# Mutational study of a minibinder against the papaya latex serine proteinase inhibitor

The target, the latex serine proteinase inhibitor of Carica papaya, had the sequence: VAPKPIVDIDGKPVLYGVDYFVVSAIWGAGGGGLTVYGPGNKKKCPLSVVQDPFDNGEPIIFSAIKNVKDNIVFESVDLNVKFNITINCNETTAWKVDRFPGVIGWTVTLGGEKGYHGFESTHSMFKIKKAGLPFSYKFHFCPSYPRTRLIPCNNVDIFFDKYRIRRLILTNDAKEFVFIKTNR

The starting design was a 67-residue helical minibinder: MSWKDYSDRELERILYAPMRDDPDAARAYFRFRADFQERNRRRGATMSETLEALAADPELRRRFGLD

A model of the two together, with the target as the first chain:
């Protein structure tokens, strides 16, 4: 079966290097798009990826692990994710899977790496897979590059921590997202 | 009972089926929501406010069965 491009809500291929909002497909208890937040109920470093229930979140850029000719993002291909924002922390805005203060389990945090340069860099690799609604997708952590097995393969979903912050974590369930091209 | 009294789970059910079966309805909903939330970015639009705005559009109200 030929690989399928990931599409935005206009049905156009999602492209590496382009700004997108990544927003919940189903509103419910987990509406809105993705942004950053600190430990506990604080807006301080270090930061994790969280869902904002009330807006589209912050712009996100996808990057290929290896350069590709037409910059098209395909389903189930390892890629890097980062927020296209300036933060007041000494860490990158790239996503990675790591432990995070006050959150049990594997959390999607900032401070990630780009590309492949050893086992640790695989913690920053995500796949995007088709979900159940038109235009909807889920994030899956299961790097295909050589890695340790410290972090098991799993999907990305929303977890309410003890301060009711909507953290992105690795778990069996998967949150459905849509991609919205933006110039913000 | 009006849609304004629905729980998040009830709203999810109401919105999911039309979107699953009709990509044009799904696109219309996602575009509307994105535009509305961006216009209200600083203030933050609630679910109730967004659904009320969606229901004010006759085409979207019909597609999603919002009375």
């Amino acid at each position: 079966v030929a690989p399928k491009p990931i599409v935005d809500i206009d049905g156009k291929p999602v492209l590496y290097g382009v700004d997108y909002f990544v927003v919940s497909a189903i509103w419910g208890a987990g509406g809105g798009g993705l942004t950053v937040y600190g430990p506990g109920n604080k807006k301080k470093c270090p930061l994790s990826v969280v869902q904002d229930p009330f807006d589209n979140g912050e712009p996100i850029i996808f990057s290929a692990i290896k350069n590709v000719k037409d910059n098209i993002v395909f389903e189930s291909v390892d890629l890097n994710v980062k927020f296209n924002i300036t933060i007041n922390c000494n860490e990158t805005t790239a996503w990675k899977v790591d432990r995070f203060p006050g959150v049990i389990g594997w959390t999607v945090t900032l401070g990630g790496e780009k590309g492949y340069h050893g086992f640790e860099s695989t913690h920053s690799m995500f796949k995007i897979k088709k979900a159940g609604l038109p235009f909807s997708y889920k994030f899956h952590f299961c790097p295909s590059y050589p890695r340790t097995r410290l972090i098991p393969c799993n999907n990305v979903d929303i977890f309410f921590d003890k301060y009711r912050i909507r953290r992105l974590i690795l778990t069996n369930d998967a949150k459905e997202f849509v991609f919205i091209k933006t110039n913000r | 009972m009006s849609w304004k009294d629905y729980s998040d789970r009830e709203l999810e059910r109401i919105l999911y089926a039309p979107m699953r079966d009709d990509p044009d309805a799904a696109r219309a909903y996602f575009r509307f929501r994105a535009d509305f939330q961006e216009r209200n970015r600083r203030r933050g639009a609630t679910m109730s406010e967004t659904l009320e705005a969606l229901a004010a559009d006759p085409e979207l109200r019909r597609r999603f069965g919002l009375d």

The site comprised target loops bearing Ile9 and Asp10, Ala25 to Gly28, Pro53 to Asn56, Leu133 to Phe135 and Arg184, together with strand residues including Val23, Val178 and Ile180. Nothing here was measured, and all structures and effects are predictions. Each mutant was built on and compared with the working design, the best so far, which was initially the starting design. Mutated positions always belong to the binder.

1. The first mutant had valine in place of Ala26, which lay against target Pro134 and Phe135, and tyrosine in place of Arg41, which touched the like-charged target Arg184. When we introduced these mutations, we saw far looser predicted binding. No reliable complex emerged, leaving the cause open, although branched valine may have crowded a space suited to alanine.

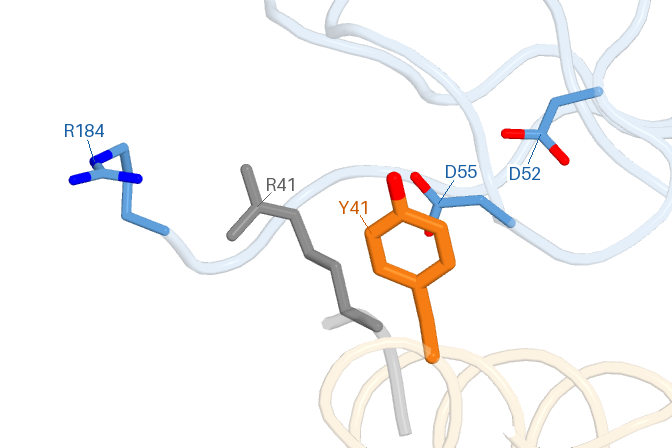
Tyrosine in place of Arg41 near target Asp52, Asp55 and Arg184, with the old side chain gray, the new orange and target residues blue. Dashes in these pictures mark polar contacts in a single prediction; only those that persist from model to model count as bonds in the text.

2. This mutant had glutamine in place of Glu12, phenylalanine in place of Tyr29, methionine in place of Phe30 and glutamate in place of Met47. On the target, Glu12 had touched Ile26, Tyr29 had grazed Ala25 and Trp27, Phe30 had rested among Ile9, Ala25, Phe135 and Val178, and Met47 had met Trp27. The set amounted to a large downgrade in predicted binding. Its placement was uncertain, but removing a ring from that hydrophobic cluster was one plausible cause.

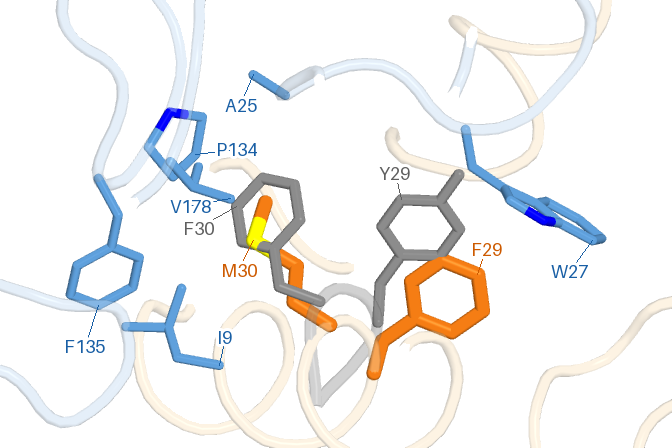
Methionine in place of Phe30 and phenylalanine in place of Tyr29, near target Ile9, Ala25, Trp27, Phe135 and Val178.

3. Phenylalanine in place of Tyr29 was next combined with isoleucine in place of Gln37, which skirted target Trp27 and Pro53 to Asn56, and leucine in place of Arg41, beside target Arg184. With these mutations, predicted binding weakened sharply. All three removed polar groups, but without a dependable model none could be singled out.

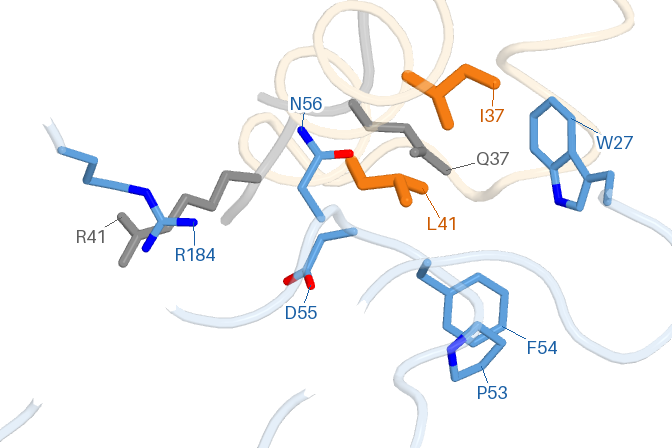
Leucine in place of Arg41 and isoleucine in place of Gln37, laid onto the earlier design's pose near target Phe54, Asp55, Asn56 and Arg184.

4. Leucine in place of Arg41 was paired with lysine in place of Arg33, which lay on target Trp27 and hydrogen-bonded to the backbone of target Ser24. Once both were made, predicted recognition deteriorated greatly, and no trustworthy arrangement was found. Three poor mutants had now lacked Arg41, suggesting that it mattered at this stage, although it was never changed alone.

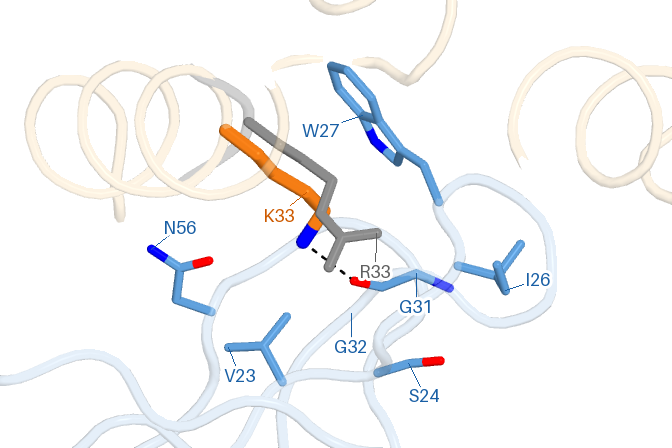
Lysine in place of Arg33 near target Val23, Ser24 and Trp27.

5. This mutant had phenylalanine in place of Tyr16, which contacted target Ile26 and Leu133, and methionine in place of Ala45, a loop residue just reaching target Phe54. For this pair, predicted binding became much worse. No credible complex was available to distinguish the lost hydroxyl from the added bulk.

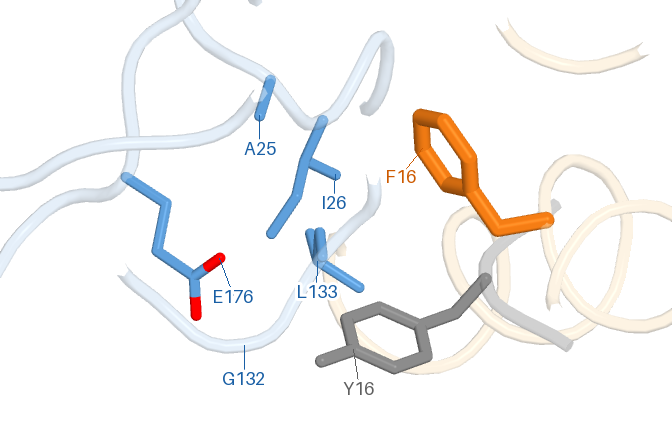
Phenylalanine in place of Tyr16 near target Ile26, Leu133 and Glu176.

6. Methionine in place of Arg33 accompanied lysine in place of Met47; both old residues touched target Trp27, and Arg33 also bonded to the target backbone. If these mutations were made, the binder was predicted to bind better, and this mutant became the working design. Both new residues kept contact with Trp27, joined by binder Leu51. Binder Tyr16 gained a hydrogen bond to target Glu176, and binder Arg27 one to the backbone of target Ile9. Uncharged methionine may have suited the largely nonpolar surroundings.

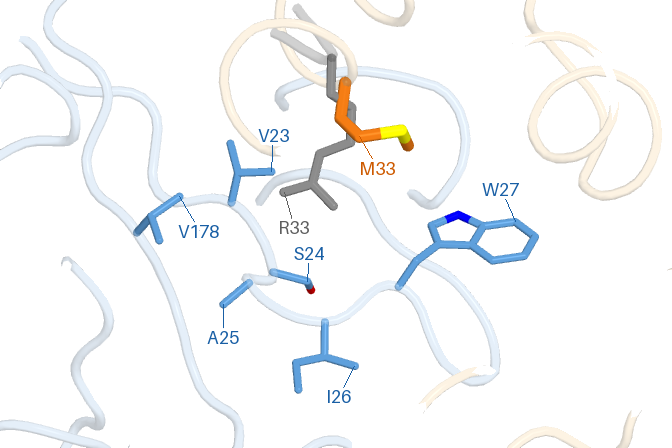
Methionine in place of Arg33 near target Val23, Ser24, Trp27 and Val178.

7. Here phenylalanine stood in place of Tyr16, leucine in place of Gln37, tyrosine in place of Lys47 and phenylalanine in place of Thr50. Tyr16 had bonded to target Glu176 and Gln37 to the backbone of target Asp55, while the others touched target Trp27. On introducing them, we saw essentially steady predicted binding and kept the working design. Phe16 added target Ala25, Leu37 lay along target Phe54 to Asn56, Tyr47 met target Trp27 and Ala29, and Phe50 only brushed Trp27. New packing perhaps offset the lost hydrogen bonds.

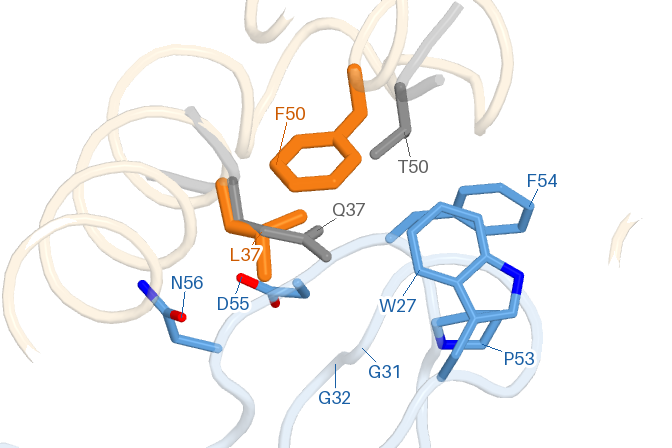
Leucine in place of Gln37 and phenylalanine in place of Thr50, near target Trp27 and Pro53 to Asn56.

8. Phenylalanine in place of Thr50, which touched target Trp27, came with alanine in place of Pro18, glycine in place of Thr46 and aspartate in place of Ala56, none in steady contact. The set proved an upgrade to predicted binding and was carried forward. Of the new residues, only Gly46 reached the target, faintly, at Phe54. Binder Met33 shifted from target Trp27 to Val23, and binder Leu51 left Trp27. These contacts explained little, though removing a helical proline may have steadied the fold.

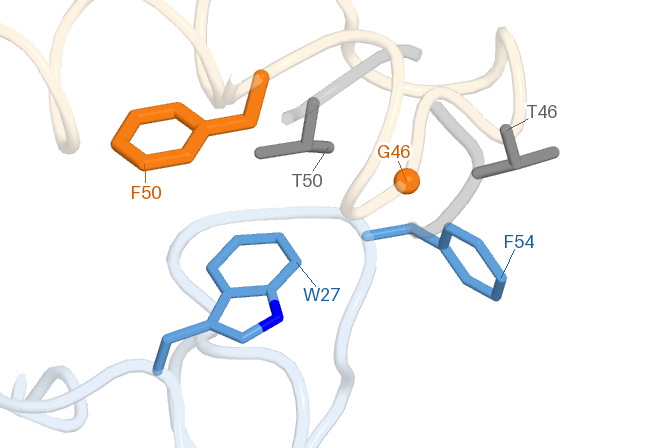
Phenylalanine in place of Thr50 and glycine in place of Thr46, near target Trp27 and Phe54.

9. This mutant had glycine in place of Ala26, which touched target Pro134, isoleucine in place of Ala34, which met target Ile180 and Asn56, and leucine in place of Lys47, then without steady contact. With these mutations, predicted binding weakened. Ile34 kept alanine's contacts and Leu47 reached target Trp27, but Gly26 lost Pro134 and binder Met33 left target Val23. Glycine may have both removed a useful methyl group and loosened the helix.

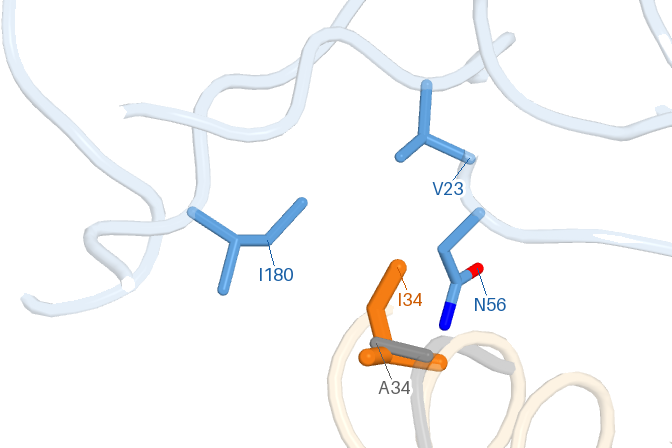
Isoleucine in place of Ala34 near target Val23, Asn56 and Ile180.

10. Alanine in place of Arg27, leucine in place of Gln37 and glycine in place of Arg42 came next. Arg27 had contacted target Phe135 and the Ile9 backbone, Gln37 target Asp55, and Arg42 nothing consistently. Once these were made, predicted recognition improved, giving a new working design. Ala27 retained Phe135, Leu37 spanned target Trp27, Asp55 and Asn56, and Gly42 grazed Asp55. Binder Asp35 formed a salt bridge with target Arg184, although binder Arg31 also approached that positive charge. Leucine's packing and the new ion pair may both have helped.

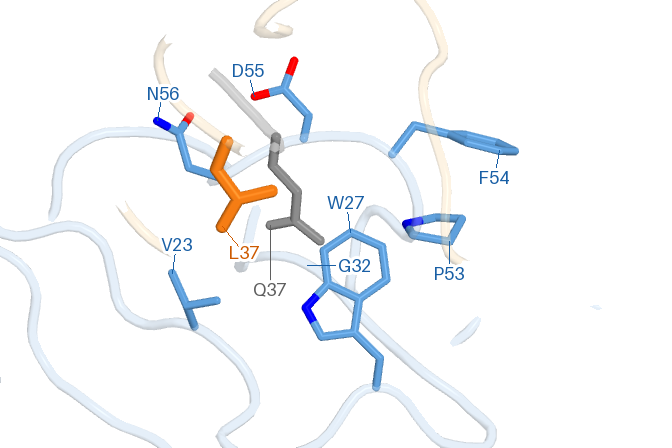
Leucine in place of Gln37 near target Val23, Trp27, Asp55 and Asn56.

11. Two loop mutations followed: asparagine in place of Asp22, which brushed target Pro134, and aspartate in place of Gly46, which brushed target Trp27, Pro53 and Phe54. For this pair, predicted binding stayed about where it was, and neither was kept. Both new residues remained peripheral, which probably explained the tolerance.

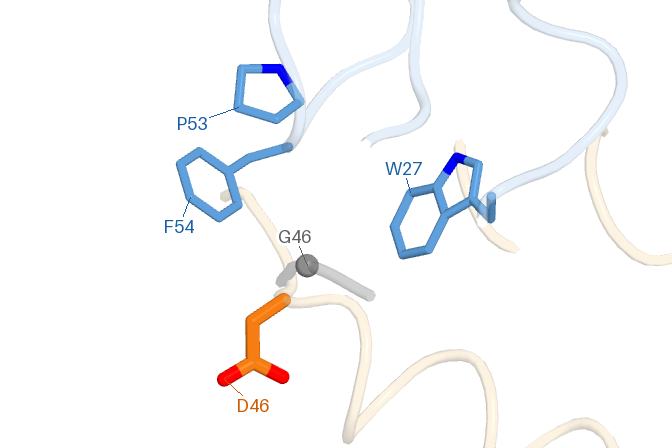
Aspartate in place of Gly46 near target Trp27, Pro53 and Phe54.

12. This mutant had arginine in place of Trp3, which made no lasting target contact, and arginine in place of Ala45, at the edge of target Phe54. With both made, the binder was predicted to bind better, and it became the working design. Neither arginine gained a contact, so the benefit was presumably indirect. Binder Glu12 and Tyr29 hydrogen-bonded to the target backbone at Trp27 and Ala25 respectively, and binder Lys47 reached target Gly28, while binder Arg41 lost its salt bridge to target Asp55.

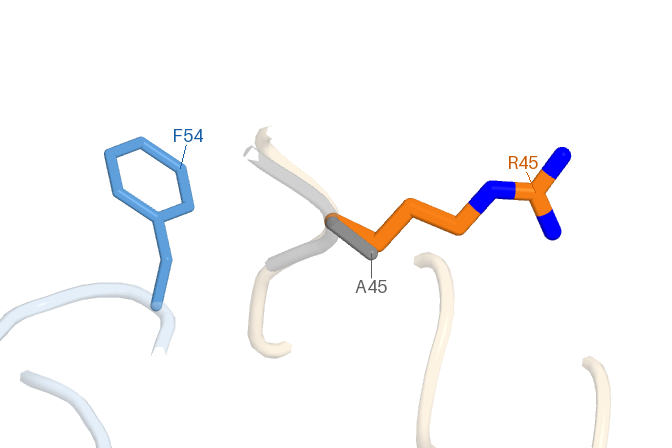
Arginine in place of Ala45 near target Phe54.

13. Tryptophan in place of Phe30, within the target's hydrophobic cluster, was combined with methionine in place of Gly44, which skimmed target Phe54. On introducing them, we saw far looser predicted binding. Trp30 additionally reached target Leu133 and Pro134 and bonded to the Ala25 backbone, and Met44 settled on Phe54. However, binder Glu12 lost its bonds to the backbone of target Trp27 and Gly28, suggesting that added bulk had displaced neighbouring contacts.

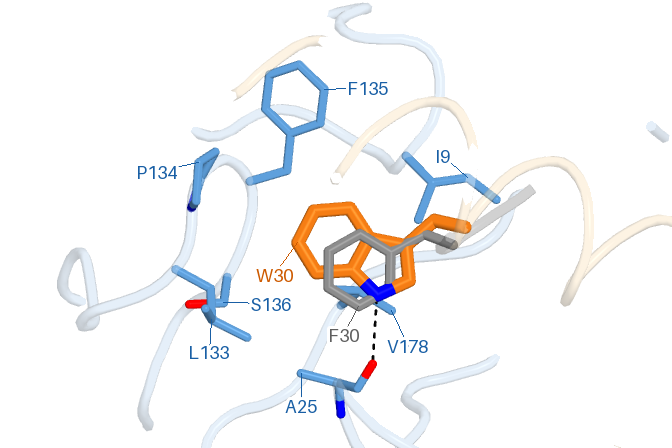
Tryptophan in place of Phe30 near target Ile9, Ala25, Leu133 to Phe135 and Val178.

14. Valine in place of Met33, which bridged target Val23 and Trp27, was paired with tryptophan in place of Arg45, marginally touching target Phe54. The pair represented a severe downgrade in predicted binding. Val33 kept only Trp27, Trp45 lay against target Trp27 and Asp55, and binder Glu12 again lost its bonds to the target backbone. Valine was probably too short to reach Val23, though the tryptophan may also have shifted the binder.

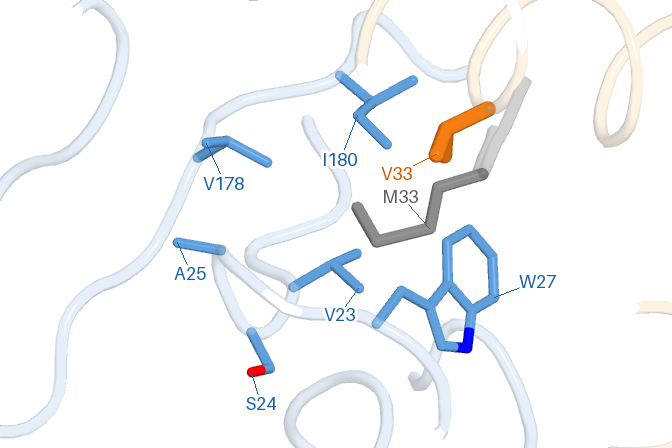
Valine in place of Met33 near target Val23, Trp27, Val178 and Ile180.

15. This mutant had phenylalanine in place of Tyr16, leucine in place of Phe30, glutamine in place of Leu37 and tyrosine in place of Lys47. On the target, the old residues had engaged, respectively, Ile26, Leu133 and Glu176; the hydrophobic cluster; Val23, Trp27, Asp55 and Asn56; and Trp27 and Gly28. With these mutations, predicted binding weakened greatly. Among those target partners, Phe16 kept only Ile26, Leu30 lost Ala25, Gln37 lost Val23 while hydrogen-bonding to Asn56, and Tyr47 lacked lysine's bond to the Gly28 backbone. The losses were probably cumulative.

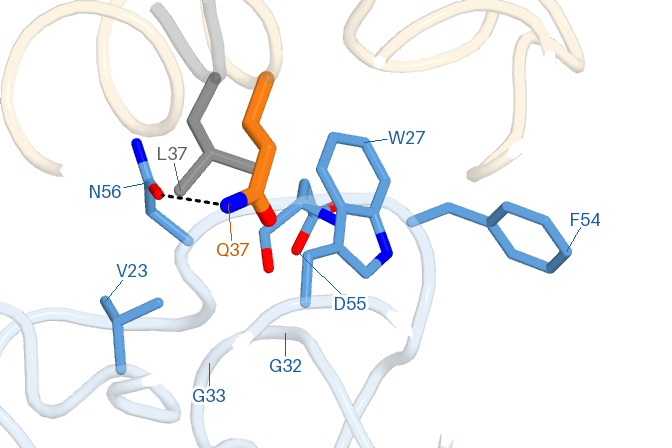
Glutamine in place of Leu37 near target Val23, Trp27, Asp55 and Asn56.

16. Aspartate in place of Pro23, which rested on target Pro134, accompanied phenylalanine in place of Tyr29, which touched target Ile26 and bonded to the Ala25 backbone. Once these were made, predicted recognition deteriorated. Asp23 still met Pro134, but Phe29 merely grazed Ala25. The missing hydroxyl was a likely contributor, although a charge against proline may also have been unfavourable.

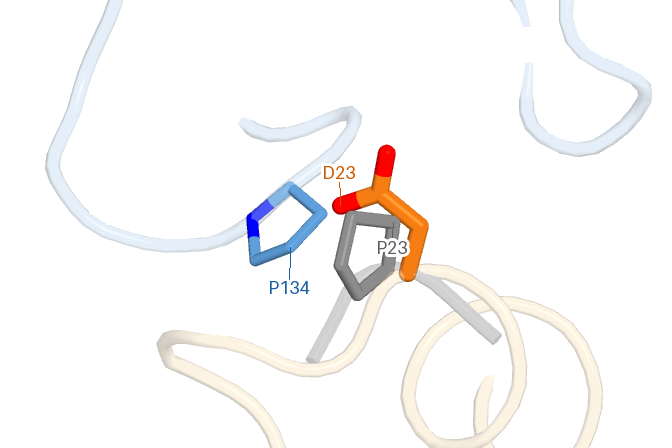
Aspartate in place of Pro23 near target Pro134.

The best design overall was mutant 12, which accumulated the mutations of mutants 6, 8, 10 and 12. Its interface was modelled with confidence, and its predicted binding far exceeded that of the start. Its sequence was: MSRKDYSDRELERILYAAMRDDPDAAAAYFRFMADFLERNRGRGRGKSEFLEALADDPELRRRFGLD

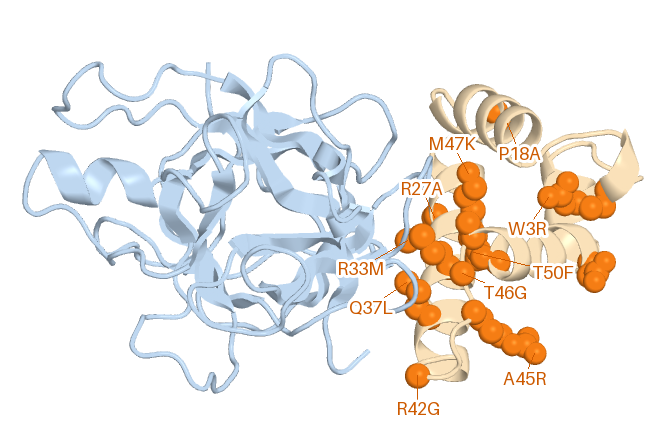
The whole final complex, with the target pale blue, the binder pale orange and side chains differing from the start as orange spheres.

Since mutations always came in groups, individual preferences remained inferences. The predictions favoured phenylalanine at binder position 30, set among target Ile9, Ala25, Phe135 and Val178, with alanines at 26 and 27 against Phe135 and at 34 against target Ile180. They favoured flexible nonpolar side chains, Met33 and Leu37, between target Val23 and Trp27, with binder Phe36, Lys47 and Phe50 also covering Trp27. Around this core they favoured hydrogen bonds from binder Glu12, Tyr29 and Lys47 to the target backbone between Ala25 and Gly28, a hydroxyl on binder Tyr16 for target Glu176, and an acid at binder position 35 opposite target Arg184.

The changes to avoid, on these predictions, were replacing Phe30 with either a larger or a nonaromatic residue, shortening Met33, altering Ala26 and removing the hydroxyl of Tyr29. Bulky hydrophobic residues at binder positions 44 and 45 also appeared only in poor mutants, even when they added contacts.